Side-chain swaps in a nanobody against an Ignatzschineria transporter

The target is a transporter from Ignatzschineria, possibly a single domain of it: MQKVSARNQLVGKVSAIFEGSVNNEVIVTLDNGDELVTVITKQSCSTLDIAIGTKVMAIIKAPWVVLASPDCQWQFSARNQFEGTITSVMEGAVNSTIHFTTSKGLTLCAVVTNESVEGMGLEKGKDILGLVKASSIILATEKH

The starting nanobody, numbered sequentially rather than by an antibody scheme: EVQLVESGGGLVQAGGSLRLSCVASGITLSDEDIAWYRQPPGNERDWVATIFGDDIILADSVKGRFTVSRDNAKNTLYLQMNSLEPEDTATYYCWDQDGGIWGQGTLVTVSS

Predicted starting complex, target first:
């Protein structure tokens, strides 16, 4: 049972690729229908043989998921903005693990400080916005 | 090796009730994010409900009518559907998010 250490391991298929000069924008449609925007170097795309239809696992560390209030006055540059509802809050010694579920049923895990939980009033049933930078997502493909 | 098998679907009159089961093998359901989805004829799959640990969340369209429970000894997830409407007609699936595994589905037909 060897697993990657990240809390978010999301299976899907590559649905679009937009080539840039240094990096490619790789769109992944997850098994539940949600979409992810990723930014991967051209070399990595080549090494992993990424093409439309390629099965991938998207890896997102829970601390890299930023939570914002849906009524926040700011607009965000993060390409992935998941609207959802908090399904659990698990308090640790200094940090809390937050699970939230999108309208299409994808559950994501964020790790935030206990101060953030208190300051934002994070609790089960609260609507939340999860922010994930496209460049923070690691893509993996199956080994041959 | 990981398998999800839904059962309990059938024909039911509007206003009736039905309980669906999702039996898992190769995983322990209490350790997983498990969800119910449904696919109405000719439409996309819609999320119905998710269970994570003891926490349950339902889609707005089924709140007050559907409930979710789990029997850990039988490694089985249940979807209790009450006050069924013709719009609830769909193939119902369970989904293991971590494994990316879908069951084969069970058909529910609600007649008027």
């Amino acid at each position: 049972m060897q697993k990657v250490s990240a809390r978010n391991q999301l299976v899907g298929k590559v649905s679009a690729i937009f080539e840039g000069s240094v990096n490619n924008e790789v769109i992944v449609t997850l098994d539940n229908g949600d979409e992810l925007v990723t930014v991967i170097t051209k070399q990595s795309c080549s090494t992993l043989d990424i093409a439309i239809g390629t099965k991938v696992m998207a890896i997102i560390k829970a601390p890299w998921v930023v939570l914002a209030s849906p009524d926040c006055q700011w607009q965000f540059s993060a390409r992935n903005q998941f609207e959802g509802t908090i399904t659990s809050v698990m308090e640790g010694a200094v940090n809390s693990t937050i699970h939230f579920t999108t309208s299409k049923g994808l559950t994501l895990c964020a790790v935030v400080t206990n101060e953030s939980v208190e300051g934002m009033g994070l609790e089960k049933g609260k609507d939340i916005l999860g922010l994930v930078k496209a460049s923070s997502i690691i893509l993996a493909t199956e080994k041959h | 090796e990981v398998q999800l098998v839904e059962s309990g679907g059938g024909l039911v009159q509007a206003g009736g009730s039905l309980r669906l089961s999702c039996v898992a093998s190769g995983i322990t359901l209490s350790d997983e994010d498990i969800a119910w989805y449904r696919q109405p004829p000719g439409n996309e799959r819609d999320w119905v409900a998710t269970i994570f640990g003891d926490d349950i969340i339902l889609a707005d369209s089924v709140k007050g009518r559907f409930t979710v429970s789990r029997d850990n000894a039988k490694n089985t997830l249940y979807l209790q559907m009450n006050s069924l409407e013709p719009e609830d007609t769909a193939t119902y699936y369970c989904w293991d998010q971590d494994g990316g595994i879908w069951g084969q589905g069970t058909l529910v037909t609600v007649s008027s």

Every structure and binding outcome described here comes from computation, not measurement.

1. Relative to the starting nanobody, our first reference, would Ile56Thr, Gln97Glu and Gly100Ser together be expected to raise or lower binding? Prediction: Lower it, and by a lot. In the reference, Gln97 in CDR3 rests against target Thr107 and hydrogen-bonds to its backbone, while binder Ile56 and Gly100 only graze target Lys124 and Asp31, respectively. The candidate cannot be placed reliably on the target, and with three simultaneous swaps we cannot tell which is responsible.

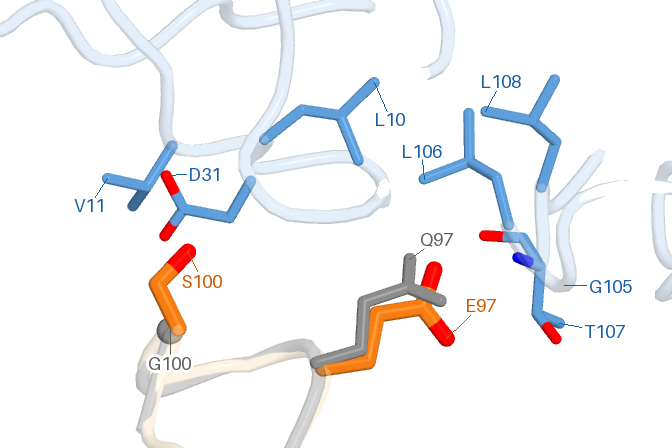
Gln97Glu and Gly100Ser, overlaid on the reference pose near target Val11, Asp31 and Thr107, with old side chains gray, new ones orange and target residues blue. The close-ups each come from a single predicted structure, whose polar contacts are dashed; the description keeps to bonds found in a majority of the models.

2. Is a candidate with only Gly100Ser worse at binding than the reference? Prediction: No, it's far better. Glycine has no side chain to offer target Asp31, whereas serine forms a hydrogen bond with it. A small hydroxyl group suits an acidic neighbor, which probably explains the gain, even though binder Gln97 loses its contact with target Leu106. This candidate becomes the reference.

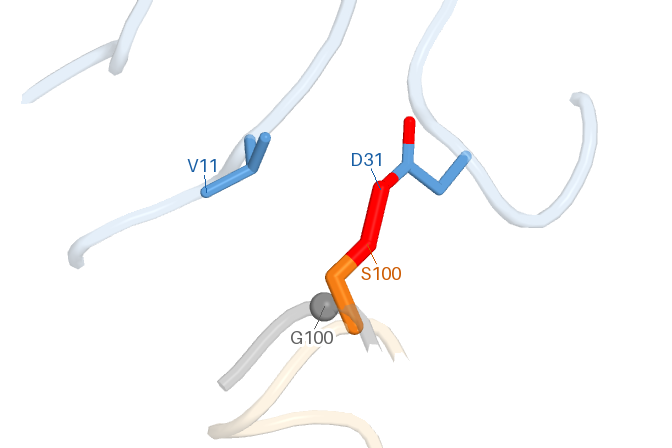
Gly100Ser beside target Val11 and Asp31.

3. Is binding gained or reduced with Gln97Ser? Prediction: Greatly reduced. Glutamine reaches the backbone of target Thr107 and lies against that residue, but with serine no dependable binding pose emerges. Serine is also polar, so the likely problem is that it is too short to span the gap.

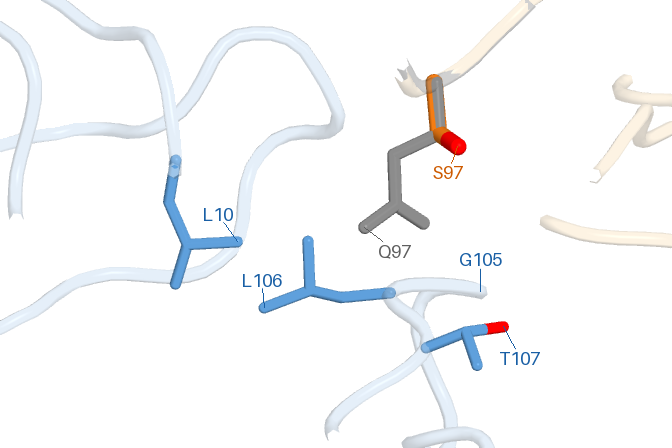
Gln97Ser, overlaid on the reference pose near target Leu106 and Thr107.

4. How would Trp95Arg change the interaction with the target? Prediction: It would weaken it severely. The reference's Trp95, in CDR3, lies against target Asp31 and Asn32. Arginine might seem a natural partner for the aspartate, yet the candidate finds no convincing placement. A flexible, charged side chain apparently cannot stand in for the broad indole ring.

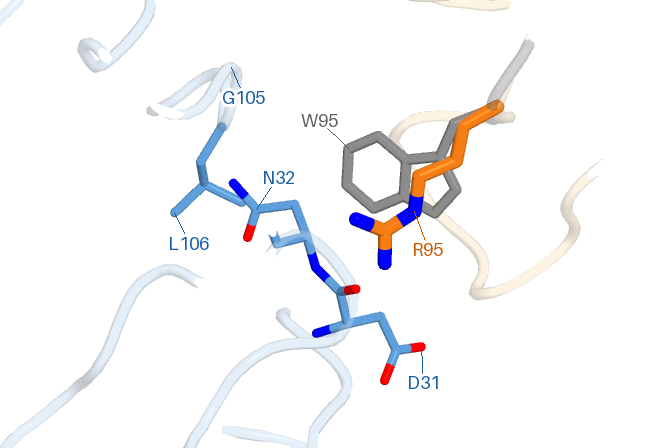
Trp95Arg, overlaid on the reference pose near target Asp31 and Asn32.

5. Would Asp33Glu, Phe52Trp and Trp95Phe together be expected to raise or lower binding relative to the reference? Prediction: Lower it sharply, most likely. The original residues meet target Thr107, His99 and the Asp31–Asn32 pair, respectively. Each swap keeps its chemical class but changes size, and the combination leaves the binding pose uncertain. Shape may therefore matter as much as class, although no single swap can be blamed.

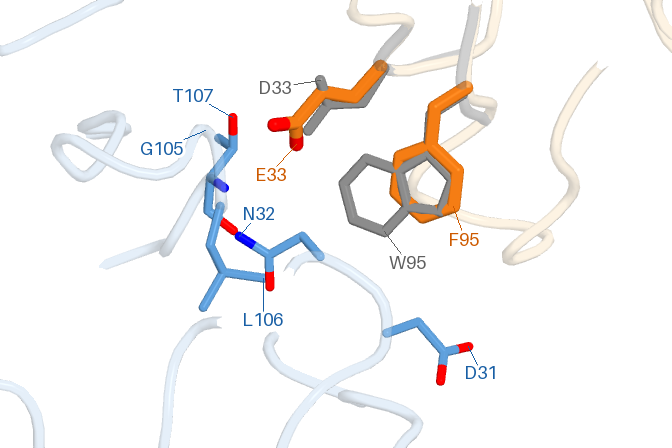
Trp95Phe and Asp33Glu, overlaid on the reference pose near target Asp31, Asn32 and Thr107.

6. Is the candidate with Asp33Tyr, Asp55Gln and Gln97Tyr worse at binding than the reference? Prediction: Yes, much worse. In the reference, Asp33 and Gln97 both hydrogen-bond to target Thr107, and binder Asp55 forms a salt bridge with target Lys124. The tyrosines could crowd that threonine, and glutamine lacks the charge for a salt bridge. With no trustworthy pose for the candidate, both explanations remain guesses.

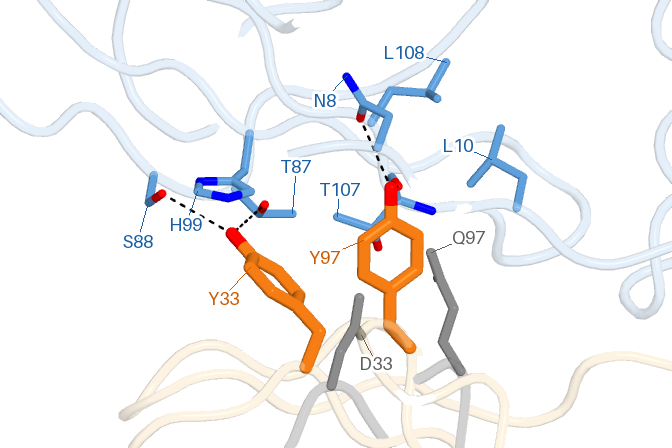
Gln97Tyr and Asp33Tyr with target residues including Leu10, His99 and Thr107.

7. Is binding gained or reduced with Asp33Ile? Prediction: Gained, by a wide margin. This CDR1 position gives up its hydrogen bond to target Thr107 but stays nestled against it. Threonine has a methyl group as well as a hydroxyl, and covering it with a nonpolar side chain may cost less than stripping water from a charged one. Ile33 joins Ser100 in the new reference.

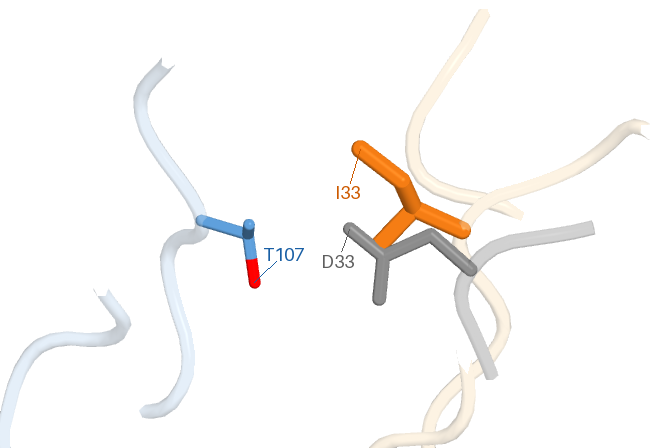
Asp33Ile beside target Thr107.

8. How would Asp98Asn change the interaction with the target? Prediction: It likely wouldn't change it. Binder Asp98 only brushes target Gln9, and asparagine makes no lasting contact, so the charge here seems to matter little. Binder Ile57 also loses contact with target Thr101, at no evident cost. The swap is not kept.

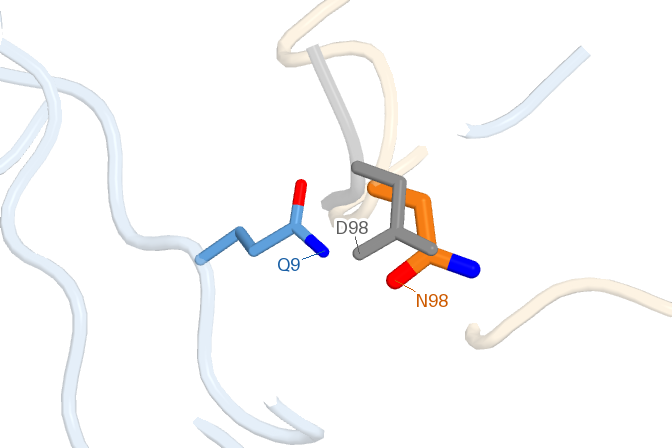
Asp98Asn near target Gln9.

9. Relative to the reference, would Ile56Thr alone be expected to raise or lower binding? Prediction: Neither; it would likely leave binding unchanged. Either side chain at this CDR2 position scarcely reaches target Lys124, and the reference stands. Since Gly100Ser helps and Ile56Thr looks harmless, suspicion in the first candidate falls on Gln97Glu, though only by elimination.

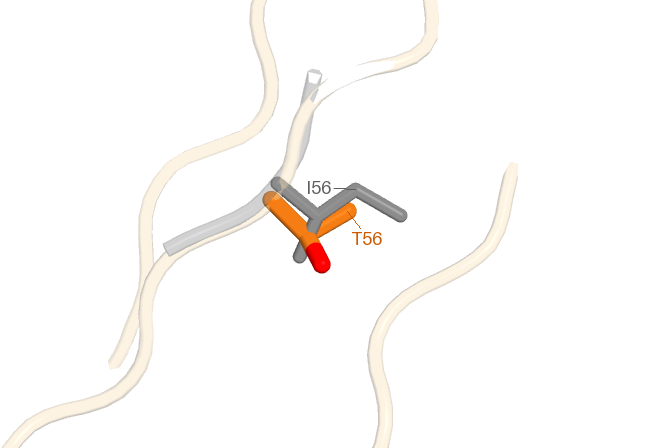
Ile56Thr, with no target residue near enough to be drawn.

10. Is the candidate with Ile33Met, Phe52Leu and Gly99Leu worse at binding than the reference? Prediction: No, they're comparable. Met33 and Leu52 preserve the contacts with target Thr107 and His99, while Leu99 loses glycine's faint touch on target Val11. Elsewhere, binder Asp55 and Ile56 gain contact with target Lys124, but binder Ile57 and Ser100 lose their packing against target Thr101 and Asp31. These shifts may cancel out, and none of the swaps is carried forward.

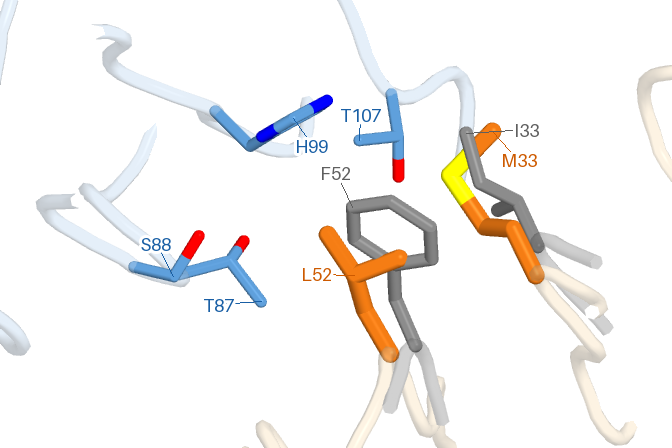
Phe52Leu and Ile33Met with target Thr87, Ser88, His99 and Thr107.

11. Is binding gained or reduced with Thr28Ile, Phe52Ile and Asp98Asn together? Prediction: Gained. Where Phe52 meets only target His99, Ile52 also lies against target Thr87, and binder Trp47 picks up a contact with target Ser103. Binder position 28 has no stable contact before or after, and position 98 still just skims target Gln9. A better fit of the branched Ile52 is a plausible cause, but that swap is not tested alone. All three enter the new reference.

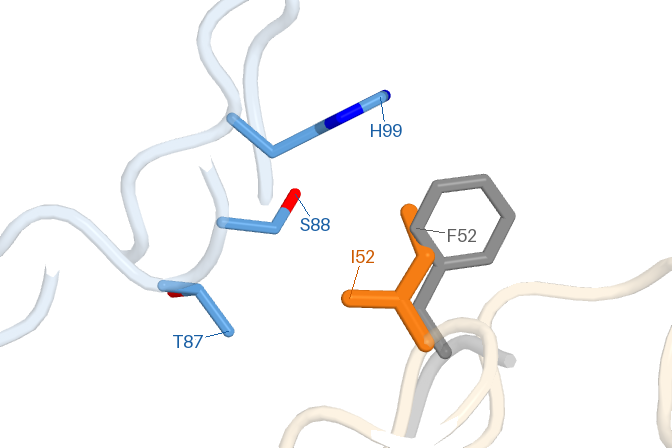
Phe52Ile beside target Thr87, Ser88 and His99.

12. How would Ser100His change the interaction with the target? Prediction: It would probably stay about the same. In the reference, Ser100 sits against target Val11 and Asp31 and hydrogen-bonds to the latter. Histidine keeps Val11 but trades Asp31 for target Gln9, and the new contact may make up for the lost bond. Serine stays.

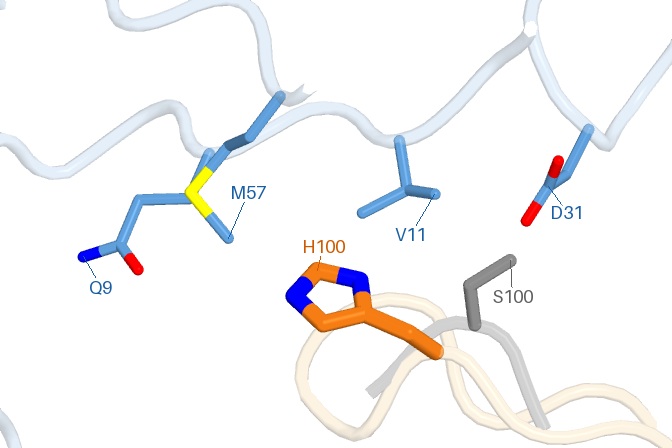
Ser100His among target Gln9, Val11, Asp31 and Met57.

13. On the present reference, which carries Ile52, would Ile56Thr be expected to raise or lower binding? Prediction: Neither, most likely. Threonine, like isoleucine, again makes only glancing contact with target Lys124. The intervening swaps do not seem to have given this side chain a larger role, and Ile56 remains.

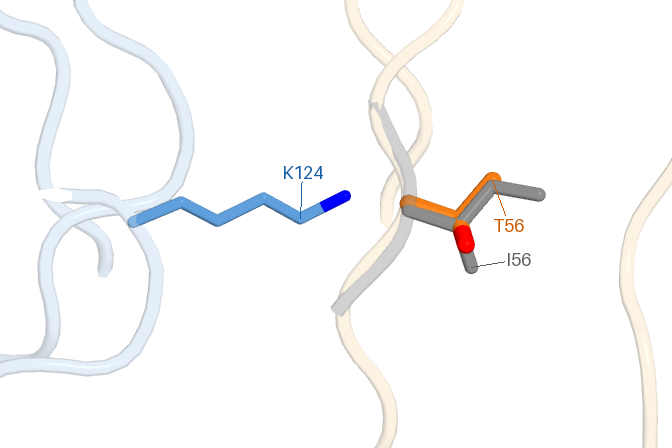
Ile56Thr near target Lys124.

14. Is the Ile56Leu candidate worse at binding than the reference? Prediction: No, they're about equal. A marginal contact with target Lys124 becomes a hydrogen bond from the binder's backbone. Leucine's side chain cannot form such a bond itself, so this probably reflects a small shift of the loop. It brings no clear benefit, and the swap is not adopted.

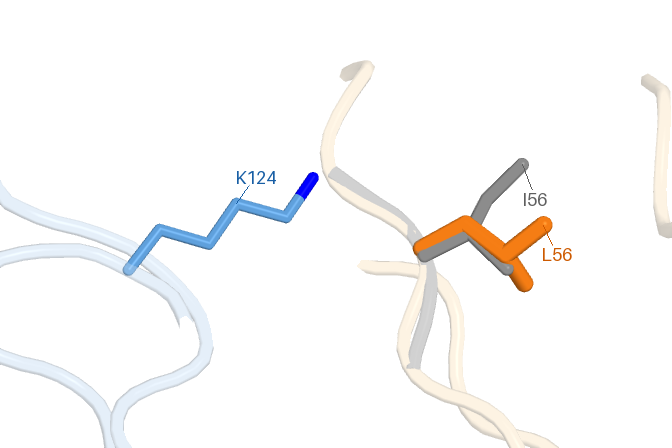
Ile56Leu near target Lys124.

15. Is binding gained or reduced with Ser100Leu? Prediction: Reduced. Leucine still touches target Val11 and Asp31, but it cannot hydrogen-bond to the aspartate. Histidine gives up that bond without a penalty, so its loss is unlikely to be the whole story. Leucine also leaves a greasy group against a charged one and gains no contact with target Gln9, which may explain the difference. The reference keeps Ser100.

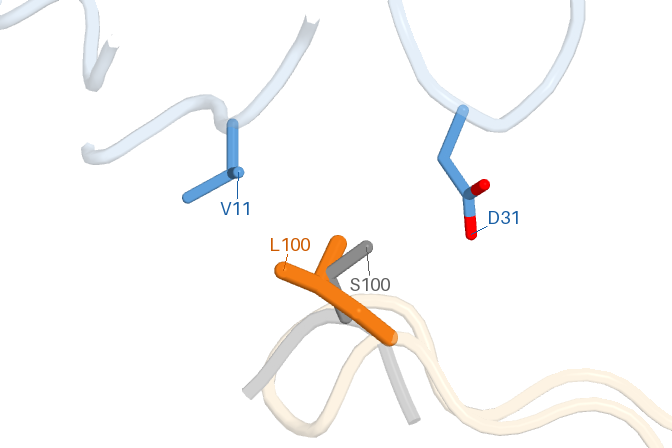
Ser100Leu beside target Val11 and Asp31.

16. How would Leu58Glu change the interaction with the target? Prediction: It would likely make no difference. Although its neighbor in the binder, Ile57, is part of the interface, position 58 has no persistent contact with the target as either leucine or glutamate. That probably explains why even a new charge is tolerated. The reference is unchanged.

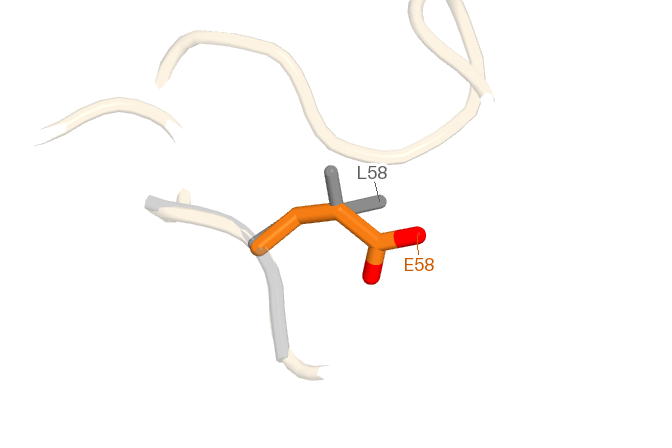
Leu58Glu, with no target residue close enough to appear.

17. Relative to the reference, would Ile56Trp be expected to raise or lower binding? Prediction: Neither; binding would likely hold steady. As with leucine, the light touch on target Lys124 gives way to a backbone hydrogen bond. Threonine, leucine and tryptophan all fare like isoleucine here, which suggests that the side chain contributes little. The swap is not kept.

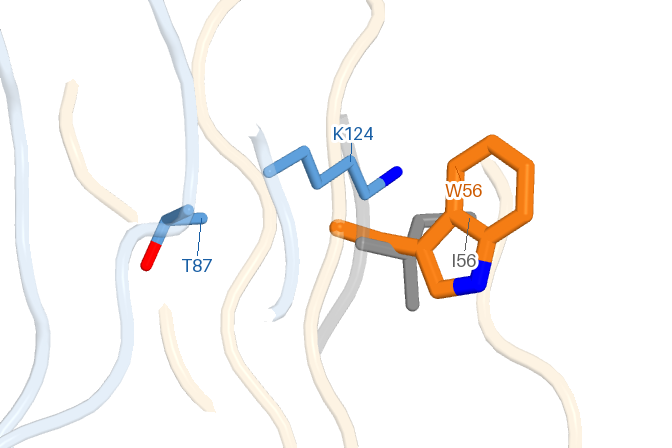
Ile56Trp near target Thr87 and Lys124.

The best design overall is candidate 11, which carries Thr28Ile, Asp33Ile, Phe52Ile, Asp98Asn and Gly100Ser. It is predicted to bind far better than the starting nanobody, and its interface is modelled with confidence.

Its sequence: EVQLVESGGGLVQAGGSLRLSCVASGIILSDEIIAWYRQPPGNERDWVATIIGDDIILADSVKGRFTVSRDNAKNTLYLQMNSLEPEDTATYYCWDQNGSIWGQGTLVTVSS

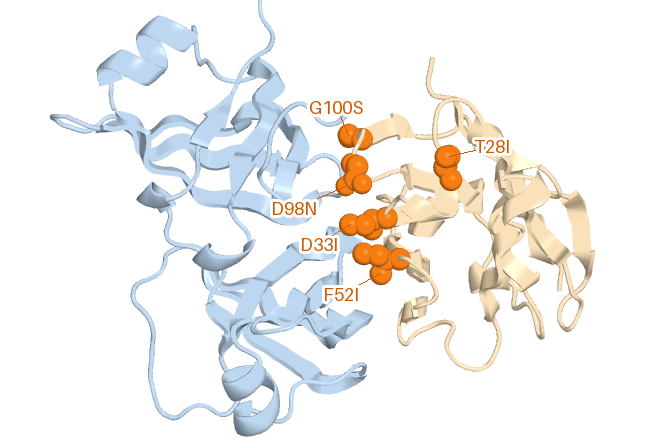
The final complex, with the target pale blue, the binder pale orange and the side chains that differ from the start as orange spheres.

What does this target want from a binder? The predictions most clearly favor isoleucine over aspartate at binder position 33, against target Thr107, and a small hydrogen-bond donor, serine, at position 100, beside target Asp31. Histidine is tolerated at 100, while leucine and glycine do worse. At binder position 52, a hydrophobic side chain suits target His99, and isoleucine also reaches target Thr87, though its benefit appears only alongside other swaps.

The predictions also favor keeping the binder's long, neutral Gln97 for the backbone of target Thr107 and its broad, aromatic Trp95 against target Asn32. Shortening the first to serine or replacing the second with arginine is best avoided, and every combination that alters either also fares poorly.

The rest of the modelled interface is never probed one residue at a time. The binder's framework aromatics Tyr37 and Trp47 cover the target loop around Lys104, binder Asp55 pairs its charge with target Lys124, and the nonpolar binder Ile57 lies across target Thr85, Thr87 and Thr101. By contrast, the single swaps tried at binder positions 56, 58 and 98 leave predicted binding about where it is.